# Fitting a nanobody to the bacterial protein NIF3

How does a binder cover a greasy surface that is interrupted by negative charges? Burying nonpolar side chains is favorable, but a carboxylate stripped of its water needs a new partner. This site on the bacterial NGG1p interacting factor NIF3 posed that problem, with aromatic and aliphatic residues lying among glutamates and aspartates.

The target sequence: MYVLVTFVPPDRTEQVLAALFAAGAGRYGTYDHCAFVSSGEGRFRPLSGADPYIGMVGKDERVREDRIELLVSVDVVDQVLKALRESHPYEEPAIYLFPLDGRVFKS

The starting nanobody: QLQLVESGGGLVQAGGSMRLSCAASGSSYVLADGWHRQAPGKQRELVAAIKDDSTNYDDSVKGRFTISRDNTKNTVYLQMNSLKVEDTAVYYCARLTYSHYYYRSYWGQGTQVTVSS

The two are predicted to dock like this:
């Protein structure tokens, strides 16, 4: 069992969730469409020489993002990752896949 | 995989007008778009920038140049009016994108603008 985490623009959260659920993510026991979504902000400050200057060097920037987190079984993880990459609005999305310790599950 | 392609440059008489276009490909979170220029022997300089409908211009072009964006065509424009010989330069569009944890800049190849007296 894995926990999958990714970050999306808030206006794309439902689109990405739908793709993940259709691929089999977010299933646990007799429930499906199981996910946790948190709202937050990405933060950064461009330094000189890092980017073409568009009036942003030395200014703190904040970007609204949603953090999607849900369970993914081993049996479907490859198809879920494929669906995520195909539906994600970013060209290079952040995708985290954390294995869960078996001790958190009752046999 | 994001690419920027400029068009619309060329030769124009002083006092004339010209519109540059920058067509973007690829999908990303766009933080800002801008136009820069580089005259022979000079450093590249910011001409105009657009971020969330806010615009910023270099003092040398205020009132003459207008940056705009058409999100449906993923295209950025620079309308240049009342052109002067000192506006002669290669013009580059630039885009700053955000993807969680990192930021990327993209530049077009440039388009020559030549203003003759």
């Amino acid at each position: 069992m894995y926990v999958l985490v990714t970050f999306v623009p808030p206006d794309r959260t439902e689109q990405v969730l739908a793709a993940l659920f259709a691929a089999g993510a977010g299933r646990y026991g007799t429930y499906d469409h199981c996910a946790f979504v948190s709202s937050g902000e990405g933060r950064f400050r461009p330094l000189s020489g890092a980017d073409p200057y568009i009036g942003m060097v030395g200014k703190d920037e904040r970007v609204r993002e949603d953090r999607i987190e849900l369970l993914v079984s081993v049996d479907v993880v490859d198809q879920v990752l494929k669906a995520l990459r195909e539906s994600h609005p970013y060209e290079e999305p952040a995708i985290y896949l954390f294995p869960l310790d078996g001790r958190v599950f009752k046999s | 995989q994001l690419q920027l392609v400029e068009s619309g440059g060329g030769l124009v008489q002083a006092g004339g007008s010209m519109r540059l276009s920058c067509a973007a490909s690829g999908s990303s979170y766009v933080l800002a778009d801008g136009w820069h220029r580089q005259a022979p022997g000079k450093q590249r300089e910011l001409v105009a920038a657009i971020k969330d409908d806010s615009t910023n211009y270099d003092d040398s072009v205020k009132g003459r140049f207008t940056i705009s964006r058409d999100n449906t065509k993923n295209t950025v424009y620079l309308q240049m009016n009342s052109l002067k010989v000192e506006d002669t330069a290669v013009y580059y569009c630039a885009r700053l994108t955000y993807s969680h944890y990192y930021y990327r800049s993209y530049w077009g190849q440039g388009t020559q603008v030549t203003v003759s007296s």

In each trial, a script made one or more swaps in the best design so far. All structures and outcomes here came from a prediction model, not from measurement, and real binding may differ. Residues are numbered sequentially along each chain, not by an antibody scheme, and CDR1 to CDR3 are the nanobody's binding loops.

## Trial 1: Positions 52, 103 and 104

Aspartate 52 went to glycine in CDR2, with tyrosine 103 to proline and arginine 104 to lysine in CDR3. Asp52 had no lasting contact, Tyr103 rested on target Phe44, and Arg104 formed a salt bridge with target Glu92.

The prediction flagged this trio as probably indistinguishable from the starting design, which stayed in place. Proline kept the packing, lysine kept the salt bridge and glycine remained unengaged, so the new residues seemed to fill the old roles.

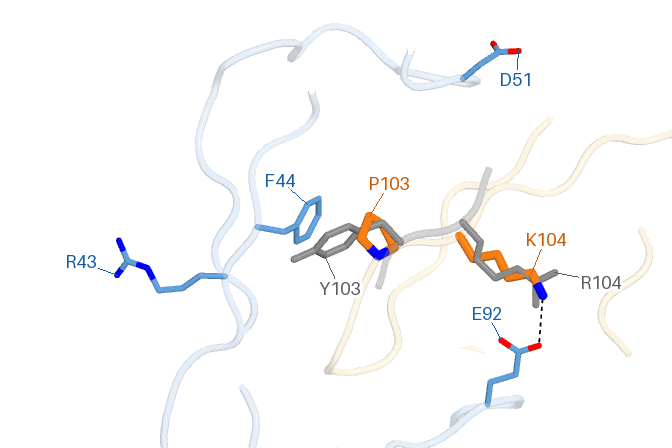
Tyrosine 103 to proline and arginine 104 to lysine, with old side chains gray, new ones orange, and target Arg43, Phe44, Asp51 and Glu92 blue. Here and below, any dashes link polar atoms that lie close in one sampled model; only those that persist from model to model count as bonds in the text.

## Trial 2: Position 102

The swap was tyrosine 102 to tryptophan in CDR3. The tyrosine lay against target Glu92 and hydrogen-bonded to it.

For this variant, the predicted strength of binding grew, and it became the best design so far. Tryptophan made the same kinds of contact, so these did not explain the gain, though its larger ring may have covered more surface.

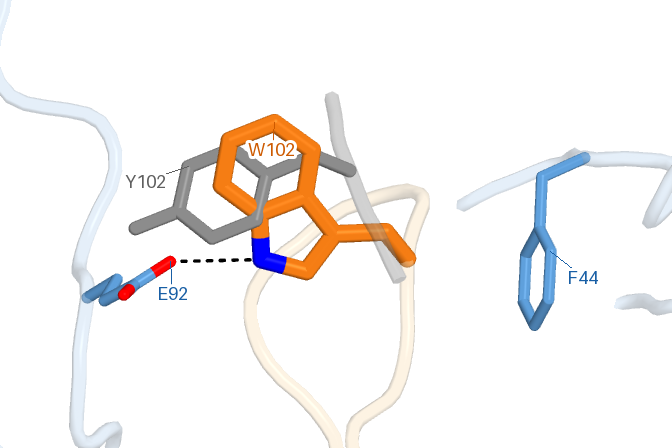
Tyrosine 102 to tryptophan, beside target Phe44 and Glu92.

## Trial 3: Positions 29, 96 and 99

Tyrosine 29 went to phenylalanine, leucine 96 to aspartate and serine 99 to tyrosine. In CDR1, Tyr29 touched target Pro9 and Tyr90 and shared a backbone hydrogen bond with target Pro89. In CDR3, Leu96 met target Tyr53 and Met56, while Ser99 bonded to the backbone of target Glu92.

The computed verdict was unchanged binding, and the swaps were dropped. Phe29 retained the ring's packing, Asp96 hydrogen-bonded to the backbone of target Ile54, and Tyr99 lay across target Glu91 and Glu92. Gains and losses may have cancelled.

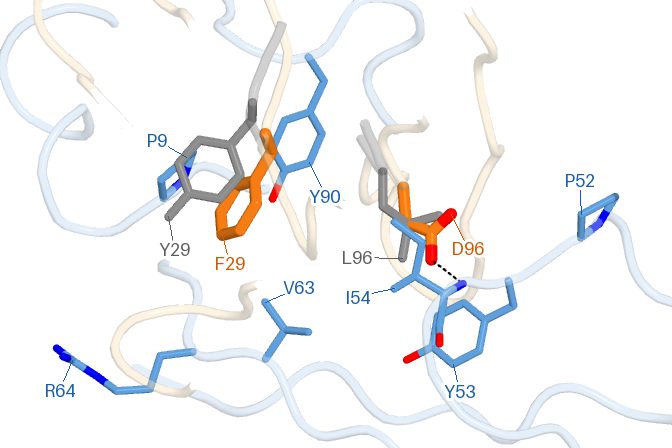
Tyrosine 29 to phenylalanine and leucine 96 to aspartate, with target Pro9, Tyr53, Ile54 and Tyr90.

## Trial 4: Positions 28, 29 and 51

This trial combined serine 28 to threonine, tyrosine 29 to phenylalanine and lysine 51 to tyrosine. Ser28 touched target Glu91, Tyr29 sat on target Pro9 and Tyr90, and Lys51 in CDR2 formed a salt bridge with target Glu61.

The set was worth a look because it severely impaired predicted binding. It had no reliable placement on the target and was discarded. Phe29 had been tolerated in trial 3, making the loss of lysine's charge a suspect, although Thr28 could not be cleared.

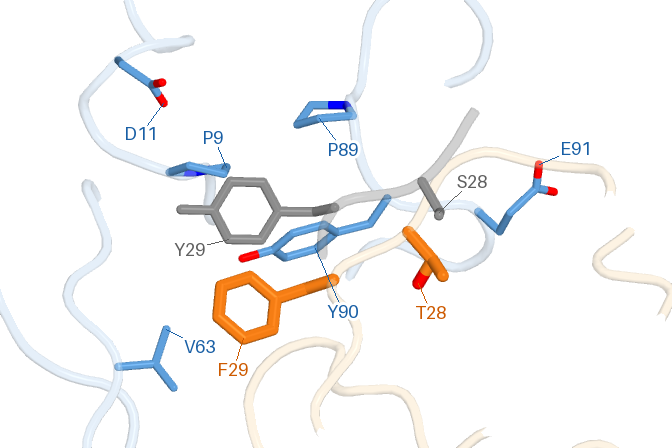
Tyrosine 29 to phenylalanine and serine 28 to threonine, near target Pro9, Pro89, Tyr90 and Glu91.

## Trial 5: Positions 100 and 103

Histidine 100 went to arginine and tyrosine 103 to glycine. His100 nestled among target Phe7, Tyr90 and Ala94 and hydrogen-bonded to target Glu65. Tyr103 covered target Phe44, Pro46 and Met56.

Versus the best design so far, the pair was predicted to bind worse and was set aside. Its position on the target was uncertain. Arginine may have fitted the histidine's niche poorly, or glycine may have left a nonpolar patch bare.

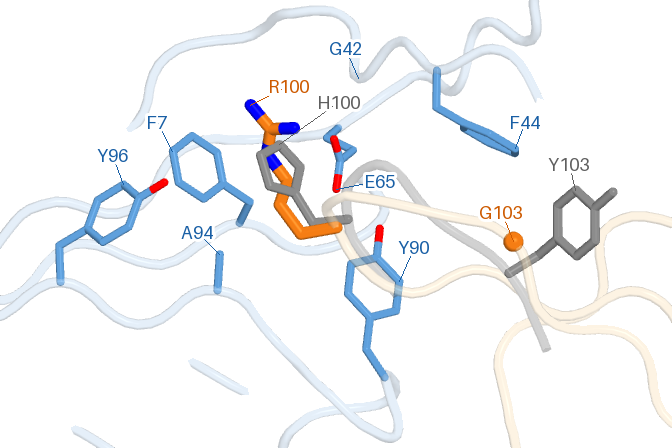
Histidine 100 to arginine and tyrosine 103 to glycine, with target Phe7, Phe44, Glu65 and Tyr90.

## Trial 6: Position 101

The swap was tyrosine 101 to leucine in CDR3. The tyrosine only grazed target Arg43, Phe44 and Tyr96.

If tested, this variant was expected to come out ahead of the best design so far, and it was carried forward. Leucine settled against target Gly42. Glycine leaves its backbone accessible, and the shorter, branched side chain perhaps fitted there more closely than the ring could.

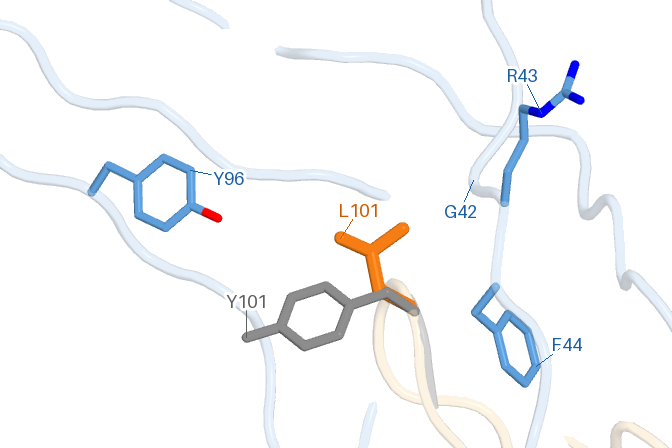
Tyrosine 101 to leucine, beside target Gly42, Arg43, Phe44 and Tyr96.

## Trial 7: Positions 101, 102 and 103

Leucine 101 went to phenylalanine, tryptophan 102 to tyrosine and tyrosine 103 to glycine. Leu101 touched target Gly42, Trp102 now only brushed target Phe44 and Glu92, and Tyr103 rested on target Phe44 and Pro46.

The prediction flagged the set as probably looser, and it was not kept. Phe101 met target Tyr96 instead, Tyr102 bonded to target Glu92, and Gly103 scarcely reached target Phe44. Undoing two earlier gains and removing a side chain could each have contributed.

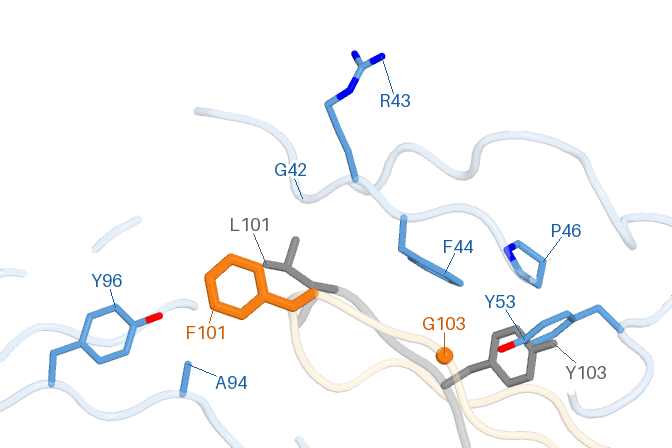
Leucine 101 to phenylalanine and tyrosine 103 to glycine, with target Gly42, Phe44, Pro46 and Tyr96.

## Trial 8: Positions 29, 96 and 98

The swaps were tyrosine 29 to tryptophan, leucine 96 to arginine and tyrosine 98 to histidine. Tyr29 met target Pro9 and Tyr90, and Leu96 met target Tyr53, Ile54 and Met56. In CDR3, Tyr98 lay against target Phe44, Val63 and Tyr90 and hydrogen-bonded to target Glu65.

For this variant, modelled binding strength shrank sharply, and it was dropped. No trustworthy complex emerged. Added bulk or polarity at three largely nonpolar contacts may have been too much.

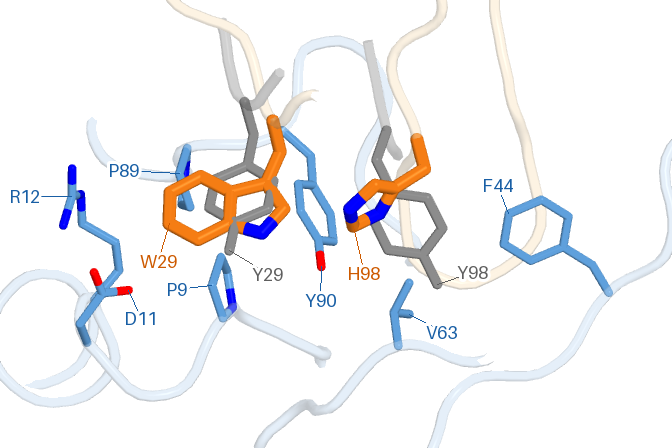
Tyrosine 98 to histidine and tyrosine 29 to tryptophan, among target Pro9, Phe44, Val63 and Tyr90.

## Trial 9: Positions 103 and 106

In CDR3, tyrosine 103 went to phenylalanine and tyrosine 106 to glutamate. Tyr103 covered target Phe44 and Pro46, while Tyr106 leaned on target Glu91 and hydrogen-bonded to it.

The computed verdict was reduced binding, so neither swap stayed. Phe103 still touched target Phe44, but Glu106 had no stable partner and the nanobody shifted. Replacing a hydrogen-bond donor with a negative charge beside a glutamate was a plausible cause.

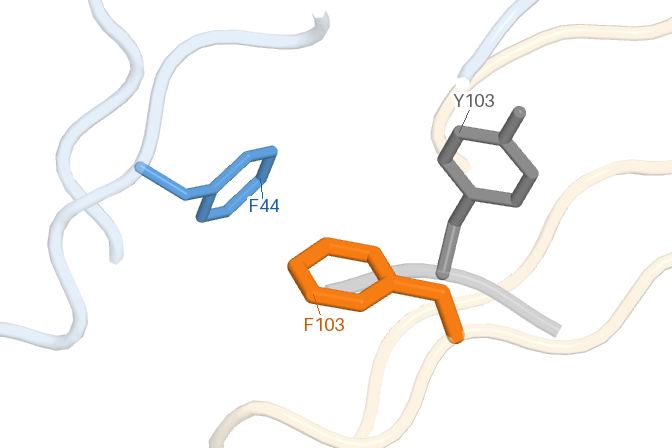
Tyrosine 103 to phenylalanine at target Phe44, with the old binder laid onto the new pose.

## Trial 10: Positions 49 and 98

Alanine 49 went to asparagine and tyrosine 98 to phenylalanine. Ala49 in CDR2 touched target Ile54, and Tyr98 spanned target Phe44, Val63, Glu65 and Tyr90.

This pair merited a look because it greatly weakened predicted binding. The nanobody could not be placed with confidence, and both swaps were discarded. Phenylalanine lacked the hydroxyl for bonding to target Glu65, while the larger, polar asparagine may have crowded target Ile54. The trial could not separate these effects.

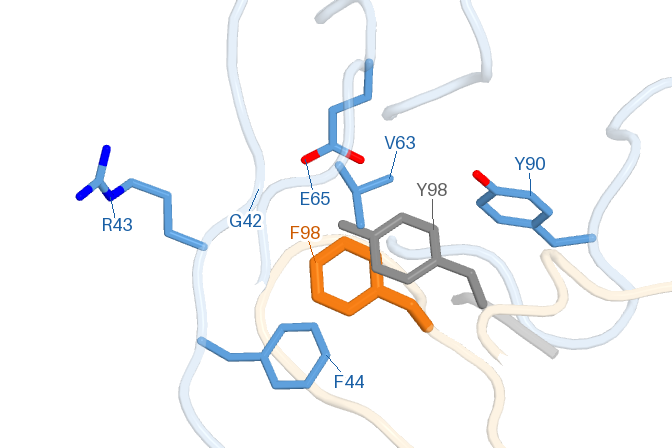
Tyrosine 98 to phenylalanine, with target Phe44, Val63, Glu65 and Tyr90.

## Trial 11: Position 105

The swap was serine 105 to threonine in CDR3, where the serine lightly touched target Asp51.

Versus the best design so far, it bound worse in the model and was dropped. Threonine only skimmed target Asp51, Pro52 and Tyr53. Contacts changed elsewhere, including a lost hydrogen bond from binder Thr97 to target Glu91, so the extra methyl group may have nudged the loop.

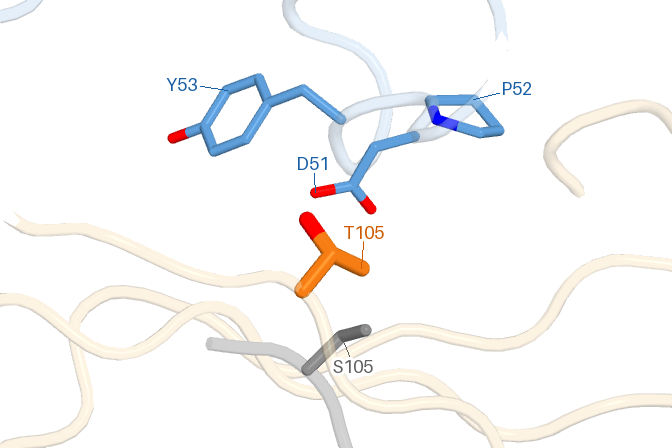
Serine 105 to threonine, near target Asp51, Pro52 and Tyr53.

## Trial 12: Position 33

Aspartate 33 went to glutamine in CDR1. The aspartate made only glancing contact with target Tyr53 and Ile54.

In a test, this variant was expected to finish behind the best design so far, so aspartate stayed. Glutamine found no lasting partner, and binder His100 lost touch with target Tyr90. The contacts offered no clear link between those changes.

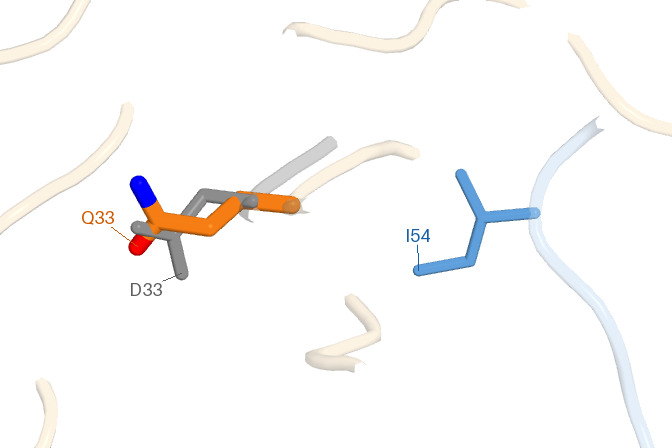
Aspartate 33 to glutamine, beside target Ile54.

## Trial 13: Positions 29 and 98

Tyrosine 29 went to valine and tyrosine 98 to asparagine. Tyr29 rested on target Pro9 and Tyr90, and Tyr98 on target Phe44, Val63, Glu65 and Tyr90.

The model flagged the pair as probably looser, and it was set aside. Val29 kept both partners and added target Pro89. Asn98 hydrogen-bonded to target Tyr90 and still met target Val63, but lost the other two. A small polar amide may have suited those greasy neighbors poorly, though valine could have shared the blame.

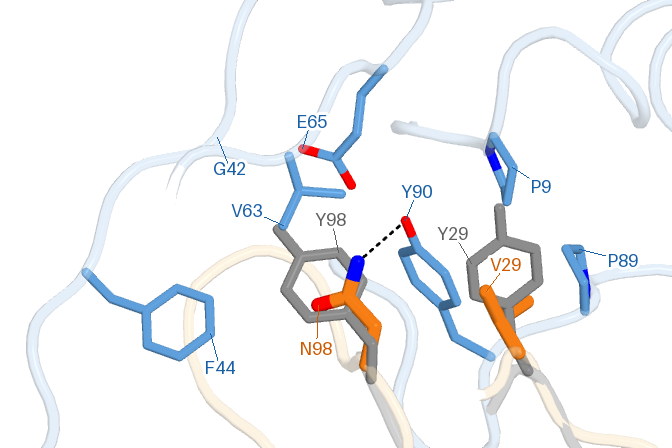
Tyrosine 98 to asparagine and tyrosine 29 to valine, with target Pro9, Val63, Pro89 and Tyr90.

## Trial 14: Positions 28 and 99

The swaps were serine 28 to glycine and serine 99 to methionine. Ser28 touched target Glu91, while Ser99 lay against target Glu92 and bonded to its backbone.

For this variant, predicted binding strength grew, and both swaps were kept. Gly28 hardly touched the target. Met99 gave up the hydrogen bond but stretched along target Glu91 and Glu92, and binder Arg104 gained a salt bridge to target Glu91. Covering the glutamates' carbon stems while pairing their charges may have helped, but neither swap was isolated.

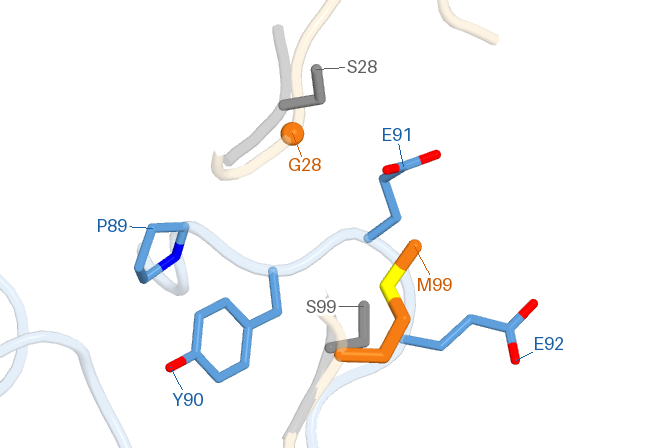
Serine 99 to methionine and serine 28 to glycine, along target Pro89, Tyr90, Glu91 and Glu92.

## Trial 15: Positions 96 and 104

Leucine 96 went to valine and arginine 104 to histidine. Leu96 touched target Tyr53 and Met56, and Arg104 formed salt bridges with target Glu91 and Glu92.

The predicted verdict was reduced binding, and the pair was dropped. Val96 lost steady contact, while His104 rested on target Glu92 without a salt bridge. Both side chains were perhaps too short, and histidine is mostly uncharged at neutral pH.

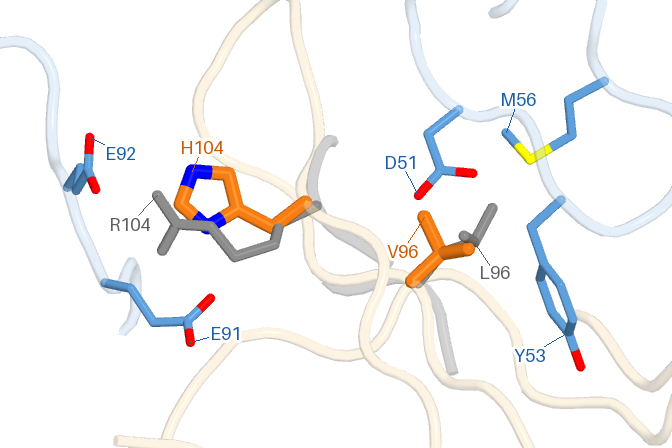
Arginine 104 to histidine and leucine 96 to valine, with target Tyr53, Met56, Glu91 and Glu92.

## Trial 16: Position 98

The only swap was tyrosine 98 to aspartate. The tyrosine lay among target Phe44, Val63 and Tyr90 and hydrogen-bonded to target Glu65.

It was worth a look because it drastically impaired modelled binding. It gave no dependable pose and was discarded. Aspartate probably put a negative charge in nonpolar surroundings, next to another carboxylate.

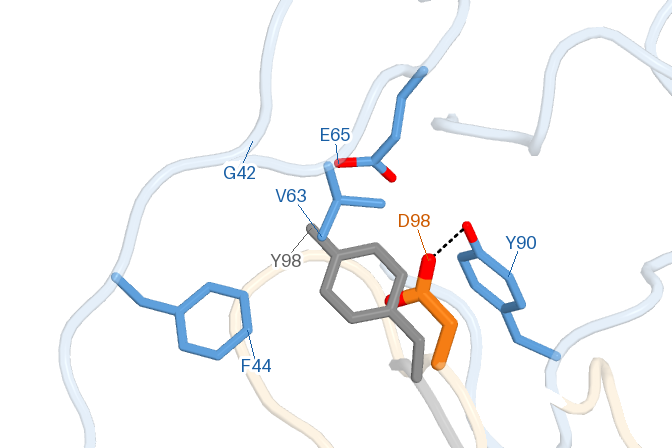
Tyrosine 98 to aspartate, among target Phe44, Val63, Glu65 and Tyr90.

## Trial 17: Positions 31, 98 and 103

Leucine 31 went to tyrosine, tyrosine 98 to leucine and tyrosine 103 to valine. Leu31 in CDR1 grazed target Phe44 and Val63. Tyr98 spanned target Phe44, Val63, Glu65 and Tyr90, and Tyr103 covered target Phe44 and Pro46.

Versus the best design so far, the trio was predicted to bind better and was adopted. Tyr31 hydrogen-bonded to target Glu61 and leaned on target Val63. Leu98 held target Val63 and Tyr90, and Val103 met target Phe44 and Met56. No single swap could claim the gain, but Tyr98's ring and hydrogen bond appeared dispensable in this company.

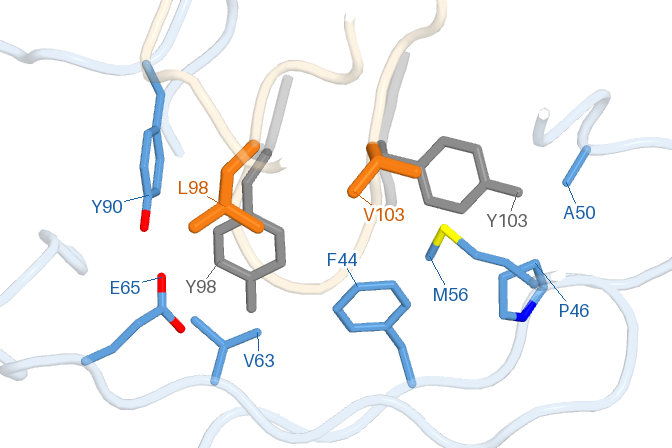
Tyrosine 98 to leucine and tyrosine 103 to valine, with target Phe44, Met56, Val63 and Tyr90.

## What this target wants

The design from trial 17 was the best overall, with a confidently modelled interface and far better predicted binding than the start. It carried Gly28, Tyr31, Leu98, Met99, Leu101, Trp102 and Val103.

The final sequence: QLQLVESGGGLVQAGGSMRLSCAASGSGYVYADGWHRQAPGKQRELVAAIKDDSTNYDDSVKGRFTISRDNTKNTVYLQMNSLKVEDTAVYYCARLTLMHLWVRSYWGQGTQVTVSS

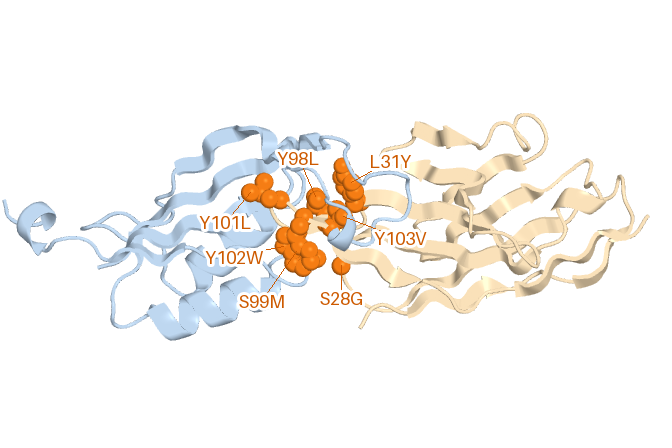
The final complex, with the target pale blue, the binder pale orange, and side chains that differ from the start as orange spheres.

The predictions favored a CDR3 that laid nonpolar side chains across the site: Leu98 on target Val63 and Tyr90, Met99 along target Tyr90 to Glu92, Leu101 on target Gly42, Trp102 on target Glu92, and Val103 on target Phe44 and Met56. Only Leu101 and Trp102 showed their predicted benefit as single swaps. Binder His36, Leu46, Ala49, Leu96 and Trp107 surrounded the target loop bearing Tyr53 and Ile54, while Tyr29 in CDR1 covered target Pro9 and Tyr90.

They also favored a positive charge or hydrogen-bond donor for each glutamate. Binder Lys51 and Tyr31 served target Glu61, and His100 served target Glu65. Arg104 bridged target Glu91 and Glu92, with binder Thr97 and Tyr106 also bonding to the former.

The clearest things to avoid in the binder were aspartate at 98 and, less severely, threonine at 105 and glutamine at 33. Combined swaps also cast doubt on glycine at 103, glutamate at 106, asparagine at 49 and losing the positive charge at 51 or 104. Overall, the predictions favored well-fitting nonpolar side chains over the greasy patches, with a polar partner within reach of the acids between them.